Q: The target is ribosomal RNA small subunit methyltransferase A from Alphaproteobacteria.

Target sequence: MNLNHLPSLRETIDQHGLMAKKSLGQNFLLNMDTVRKIARSAGNLNGITVIEVGPGPGGLTRALLEAGAEKIIAIEHDPRCVLALQDLIAEANGNLEVIQADALTISPQDLVQGPIKIVANLPYNVGTPLLIKWLHKLSNIQSMTLMFQKEVALRIVAKTRTADYGRLSVLCQYLTTVSKVFDLPPGAFSPPPKVTSSVVHLIPKSLSAENLSLTPHIERLTHAAFGQRRKMIRSSLSSVLTQEQILENNIPVTARAEELTLDQYSRLAKTIQKLFFEL

Starting minibinder sequence: MEEDRALDASLARDALVLKLQAVESEEEVRRIFERYAAYFASQGNRYMAELFRGLLEEENIARVREIASGGSEEERLRDLARFFNEFVEEFNS

Computed backbone of the complex, before any changes:
């Protein structure tokens, strides 16, 4: 789809008075080369509904349409941005729908029956809660291509025995294959944020129902372990498991939270699940 | 503290619905709830122990048995989960 005749993103902002609001966490992506790179990171869009969260003035939205998106459902909280997108909706010839809503109140998985890809420039104050919400219902999600502060992105992709490895690392990597695709300097946004941003790509794993059922136990374990990160797991997990139960999984009780692999967390989770079943 | 409680309740619910959907008596329901209350007390988890002691009220035991006696397995699991979630919500109010 060729959109070159539309007003520029800057012209769209000027025409609609779209000054970015701090209270909404707005940092707009106005560089078309940057948003095209993000759209390419989402992969093949054929036969897939794209759910875009936070389109703003529509830069990434345009790039997704140019990349061949046949259907985009955009969720936008700012009514000014919804109005500004009307020209793009008209030019999209039925390929673009905009829903005015708070993304925290929407389950993107329920918007269509077929496969979806989520693409989002997430507001920093709600990005992690949104990701966690989506991770708990991955059913028709084929991938998520999301922008975070680099600090958050590093936690998502962190490996064991690093400072960034934590609860978010374990949850994301247990449920999805994660990668940090590239960084975005502050100058890529208007207004520029204080820190570098990163594009993260998450592909849901094909977990068995049994392994998927371990997720809440893994969350309980990581909450306990990382809540007392400086302590040995014999202490940090004492409210959840005995030392004997930890040792039976061939896990040293002197380990700390960041030293346990995904497999080790899942084995402990399985032990807890079995214990509850046998009660 | 609040996140711990929500996680604990969710974990207990998931395990319980599988056990409770096949119970054959109110006595069996009571024994299950007593075991969970004792388990959480032994872990120092007073919130969950008290939640299960609340579930030991005869009204709750009878309701669980009633749900377990009817419907398909899928319906029983769904209705038990809803009952538990509603009980937890009331317990927290």

A: Every structure and binding effect described here is computed, not measured.

Q: With the starting design as the reference, is predicted binding worse or better with glutamine in place of the binder's Tyr39?

A: Worse. Tyr39, on the binder's second helix, rests against the target's Leu275, Phe276 and Leu279. With glutamine, the binder cannot be placed reliably. A smaller, polar amide is probably a poor substitute for a ring on this hydrophobic patch.

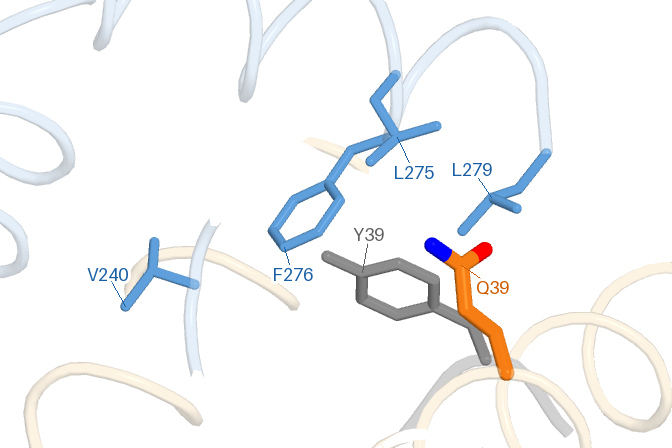
Glutamine (orange) in place of Tyr39 (gray), overlaid on the reference pose, with target Val240, Leu275, Phe276 and Leu279 in blue. In every panel, a dashed line is a polar contact in that particular model; a bond that most other predictions lack is treated as absent in the text.

Q: Is the variant with leucine in place of Tyr36 predicted to bind more tightly than the reference?

A: No, less tightly. Tyr36, also on the second helix, hydrogen-bonds to the backbone of target Phe276 and lies against target Leu279. The variant's pose is uncertain, but leucine has neither the hydroxyl nor the reach of tyrosine, and either loss could matter.

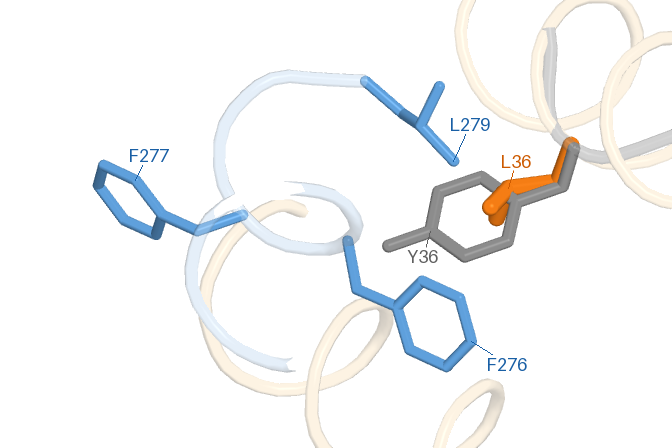
Leucine in place of Tyr36, overlaid on the reference pose, with target Phe276, Phe277 and Leu279.

Q: True or false: aspartate in place of Glu3 strengthens predicted binding.

A: False; it is essentially unchanged, and the edit is not kept. Glu3, early in the first helix, forms a salt bridge with target Arg167 and both touches and hydrogen-bonds to target His223. The shorter aspartate only grazes His223. Elsewhere, binder Tyr39 gains a hydrogen bond to the backbone of target Val240, while binder Leu7 loses contact with target Glu219. Either Glu3 contributes little or the changes offset one another.

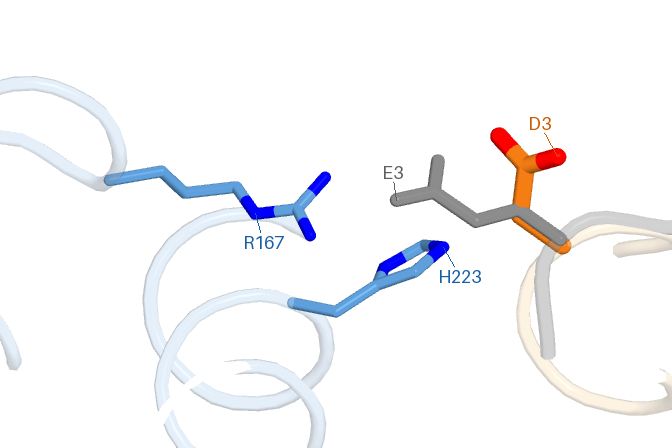
Aspartate in place of Glu3, with target Arg167 and His223.

Q: In which direction does glutamate in place of Leu18 shift predicted affinity?

A: Neither direction; it is likely unchanged, so leucine stays. In the reference, this first-helix residue makes no consistent contact with the target. Glutamate leans on target Phe277, but a charged side chain presumably gains little from meeting a nonpolar ring.

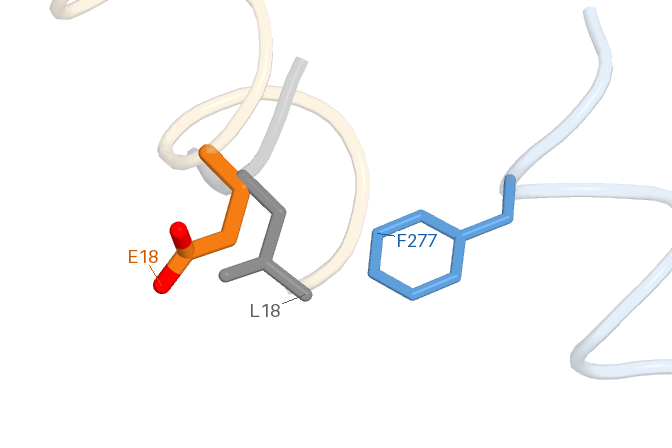
Glutamate in place of Leu18, with target Phe277.

Q: Sort valine in place of Tyr39 into one of three bins: stronger binder, weaker binder or no change.

A: Weaker binder, by prediction. No dependable pose emerges to show what replaces the ring's contacts with target Leu275, Phe276 and Leu279. Valine is nonpolar yet fares poorly, as glutamine does, which suggests that the position needs tyrosine's size and shape.

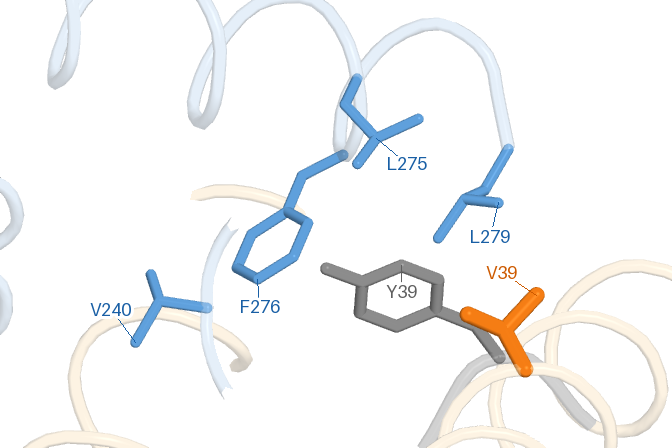
Valine in place of Tyr39, overlaid on the reference pose, with target Val240, Leu275, Phe276 and Leu279.

Q: Will tryptophan in place of Leu11 let the binder engage the target more strongly?

A: No, less strongly, the prediction says. Leu11 projects from the first helix among the target's Pro216, His217, Arg220 and Phe276. With tryptophan, the arrangement of the complex is uncertain. Its rigid double ring may be too bulky for so enclosed a spot.

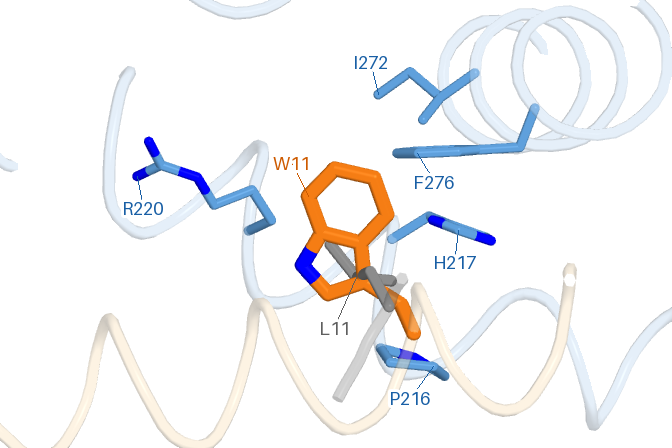
Tryptophan in place of Leu11, with target Pro216, His217, Arg220, Ile272 and Phe276.

Q: Is modelled binding worse or better with glutamine in place of Arg35?

A: Worse. From the second helix, Arg35 lies along target Leu279, the last residue of that chain, and hydrogen-bonds to its backbone. The variant gives no trustworthy pose. Glutamine can also donate hydrogen bonds, so what it lacks is plausibly arginine's length or positive charge.

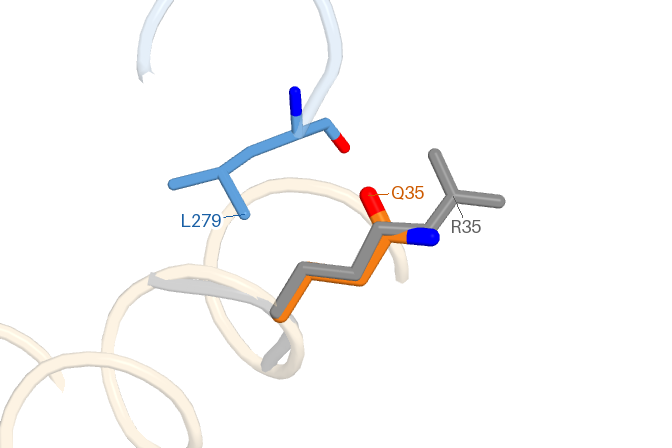
Glutamine in place of Arg35, overlaid on the reference pose, with target Leu279.

Q: Is the variant with methionine in place of Leu11 expected to bind more tightly than the reference?

A: Yes, more tightly, and it becomes the reference. Methionine meets the same target residues as leucine: Pro216, His217, Arg220 and Phe276. Binder Leu7, a helical turn away, now also reaches target Pro216. Since the partners at position 11 are unchanged, the likely explanation is fit: a flexible, unbranched chain may settle among them more easily than leucine or tryptophan.

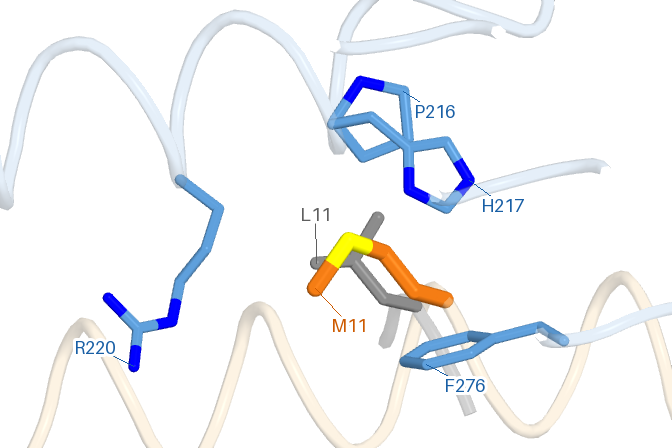
Methionine in place of Leu11, with target Pro216, His217, Arg220 and Phe276.

Q: True or false: leucine in place of Arg35 strengthens binding.

A: False; predicted binding gets much weaker. A leucine side chain cannot make arginine's hydrogen bond to the backbone of target Leu279, and the binder has no well-defined placement. Both a polar and a nonpolar substitute lose ground here, which points to a need for a long, positively charged hydrogen-bond donor.

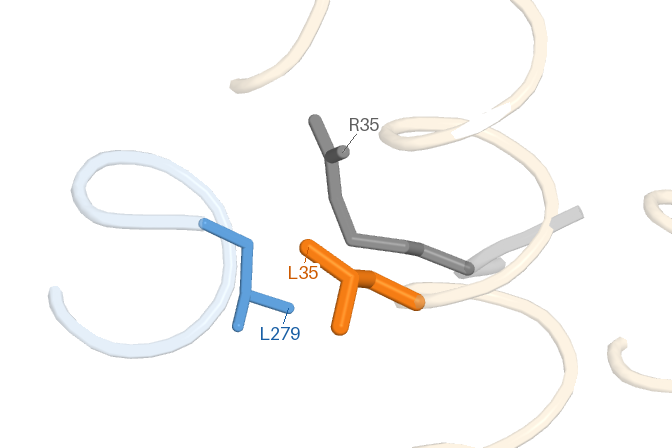
Leucine in place of Arg35, with target Leu279.

Q: Predict the direction in which arginine in place of Gln43 shifts affinity.

A: Upward; computed affinity rises sharply, and this variant, which retains Met11, is the new reference. Gln43, on the second helix, only brushes Ser239 in a target loop. Arginine hydrogen-bonds to the backbone of the adjacent Ser238. In addition, binder Asp8 settles against target Arg220, and binder Lys19 gains a hydrogen bond to the backbone of target Leu279. A long, positively charged side chain probably suits the loop because backbone carbonyl oxygens carry partial negative charge.

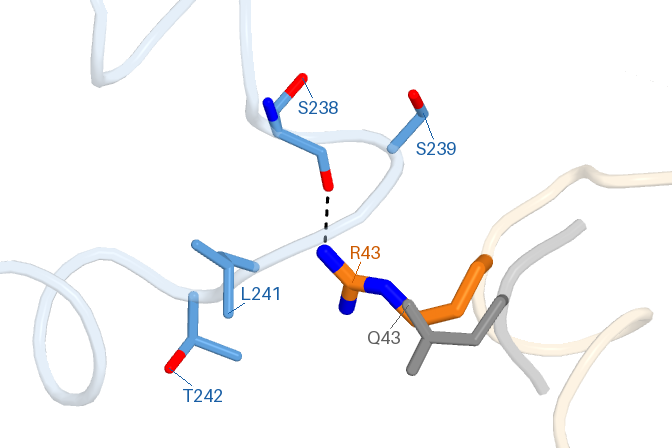
Arginine in place of Gln43, with target Ser238, Ser239, Leu241 and Thr242.

Q: Where does isoleucine in place of Tyr39 belong: stronger binder, weaker binder or no change?

A: Weaker binder, by a wide predicted margin. Tyrosine spans target Leu275, Phe276 and Leu279, whereas the isoleucine variant cannot be positioned with confidence. Like valine, isoleucine branches close to the backbone, and it probably cannot cover the surface that the ring does.

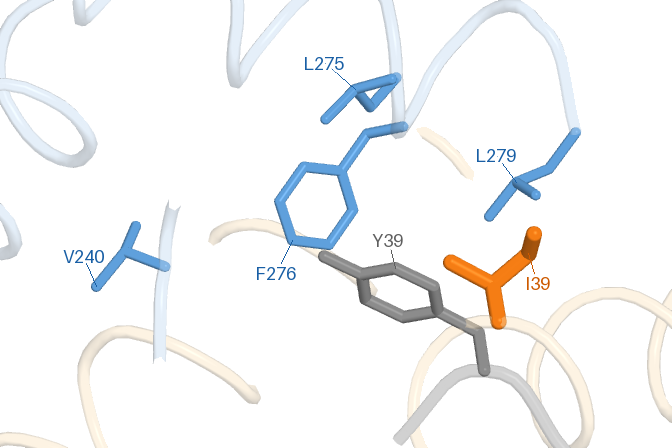
Isoleucine in place of Tyr39, with target Val240, Leu275, Phe276 and Leu279.

Q: Will isoleucine in place of Ser10 let the binder engage the target more strongly?

A: Yes, far more strongly in the prediction, and the edit joins Met11 and Arg43 in the reference. Ser10, on the first helix, has no lasting contact with the target. Isoleucine sits against target Pro216, while binder Asp4 loses its packing against target His223. Proline's ring is nonpolar, so isoleucine likely extends the hydrophobic cover that binder Leu7 and Met11 already give it.

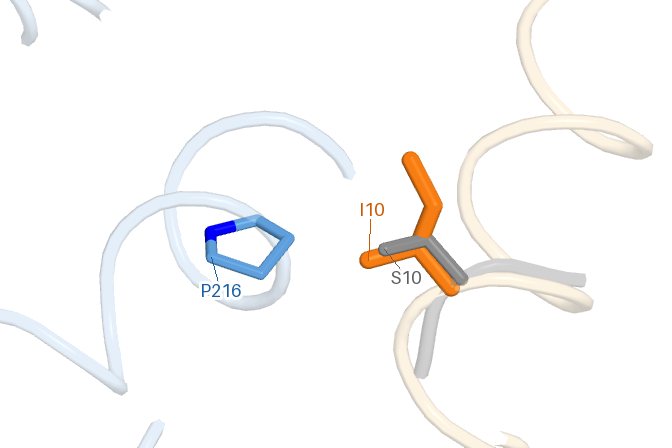
Isoleucine in place of Ser10, with target Pro216.

Q: Is predicted binding worse or better with leucine in place of Ala12?

A: Far worse. Ala12, on the first helix, just skims target Phe276, and leucine makes fuller contact with it. Binder Asp4 and Leu7 gain packing against target His223, and the backbone of binder Met11 gains a hydrogen bond to target His217. However, Asp4 loses its salt bridge and packing with target Arg220, and Leu7 leaves target Pro216. The added bulk may nudge the helix out of a better position, so new contacts need not mean a better fit.

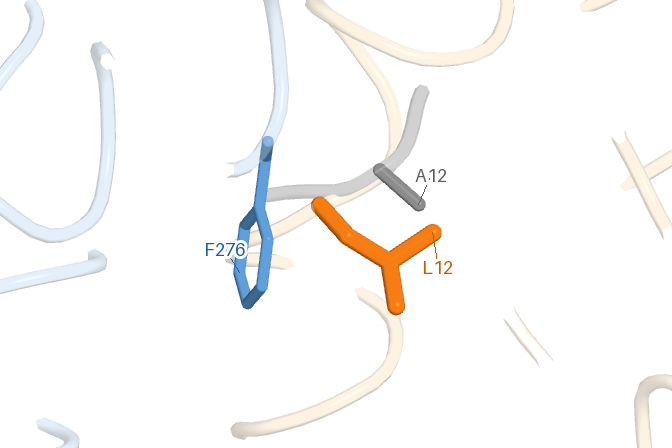
Leucine in place of Ala12, with target Phe276.

Q: Does the variant with tyrosine in place of Arg43 bind more tightly than the reference, as modelled?

A: No, much less tightly. Tyrosine rests on target Ser239, and arginine's hydrogen bond to the backbone of target Ser238 is gone. Binder Ala15 gains contact with target Phe277 as binder Lys19 loses its packing there, and binder Tyr39 parts from target Leu275. A neutral, rigid ring seems to suit this loop poorly and may disturb the neighbouring patch.

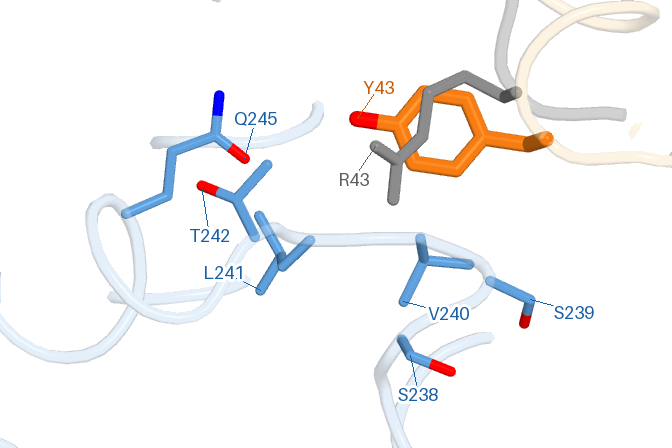
Tyrosine in place of Arg43, with target Ser238, Ser239, Val240, Leu241 and Thr242.

Q: True or false: glycine in place of Tyr39 strengthens binding.

A: False; computed binding gets far weaker. Glycine leaves no side chain to meet target Leu275, Phe276 and Leu279, and the pose becomes unreliable. Its flexibility may also loosen the helix, but loss of the ring is the explanation that fits every substitute here.

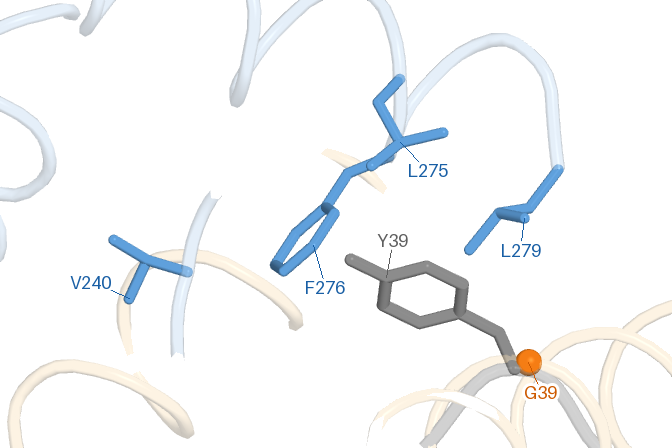
Glycine in place of Tyr39, overlaid on the reference pose, with target Val240, Leu275, Phe276 and Leu279.

Q: Which way does lysine in place of Arg43 shift predicted affinity?

A: Neither way; it is likely unchanged, and arginine stays. Lysine lacks the hydrogen bond to the backbone of target Ser238 and makes only glancing contact with that residue and target Thr242. That it keeps pace, unlike glutamine or tyrosine, suggests that a positive charge on a flexible chain matters more than this particular bond.

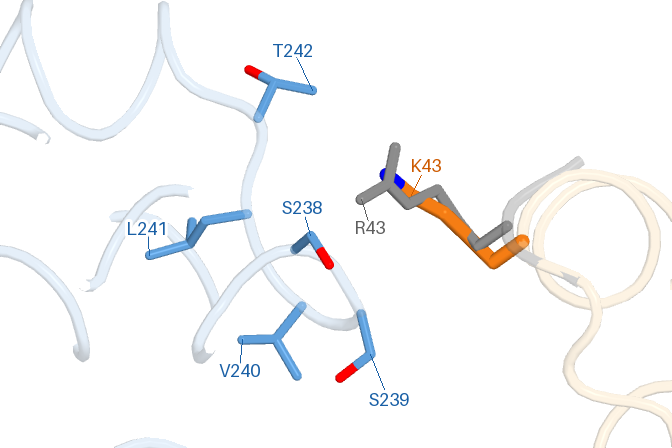
Lysine in place of Arg43, with target Ser238, Ser239, Val240, Leu241 and Thr242.

Q: Which design comes out best overall?

A: The one with isoleucine in place of Ser10, methionine in place of Leu11 and arginine in place of Gln43. It is predicted to bind far better than the starting design, and its interface is modelled with confidence.

Its sequence: MEEDRALDAIMARDALVLKLQAVESEEEVRRIFERYAAYFASRGNRYMAELFRGLLEEENIARVREIASGGSEEERLRDLARFFNEFVEEFNS

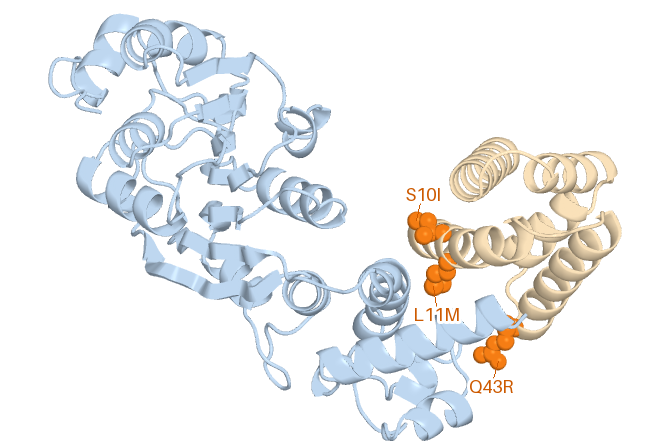
The whole final complex, with the target pale blue, the binder pale orange and binder Ile10, Met11 and Arg43 as orange spheres.

Q: What does this target want from a binder?

A: The predictions favor nonpolar side chains of well-matched size, flanked by charged ones. On the first helix, binder Leu7, Ile10 and Met11 gather around target Pro216, with the flexible methionine also reaching target His217, Arg220 and Phe276. Binder Asp4 and Asp8 pair with target Arg220, while Ala15, Leu18 and Lys19 of the binder line the target's Phe276 and Phe277.

On the second helix, they favor tyrosines at positions 36 and 39 against the target's hydrophobic chain end, where binder Phe40 also sits. They favor arginine at 35, reaching the backbone of target Leu279, and arginine or lysine at 43, beside the target's Ser238 loop.

Binder positions 3 and 18 tolerate the acidic substitutes tried. The predictions argue against trading either tyrosine for a smaller, nonaromatic residue, removing the positive charge at 35 or 43, or adding the bulk of tryptophan at 11 or leucine at 12.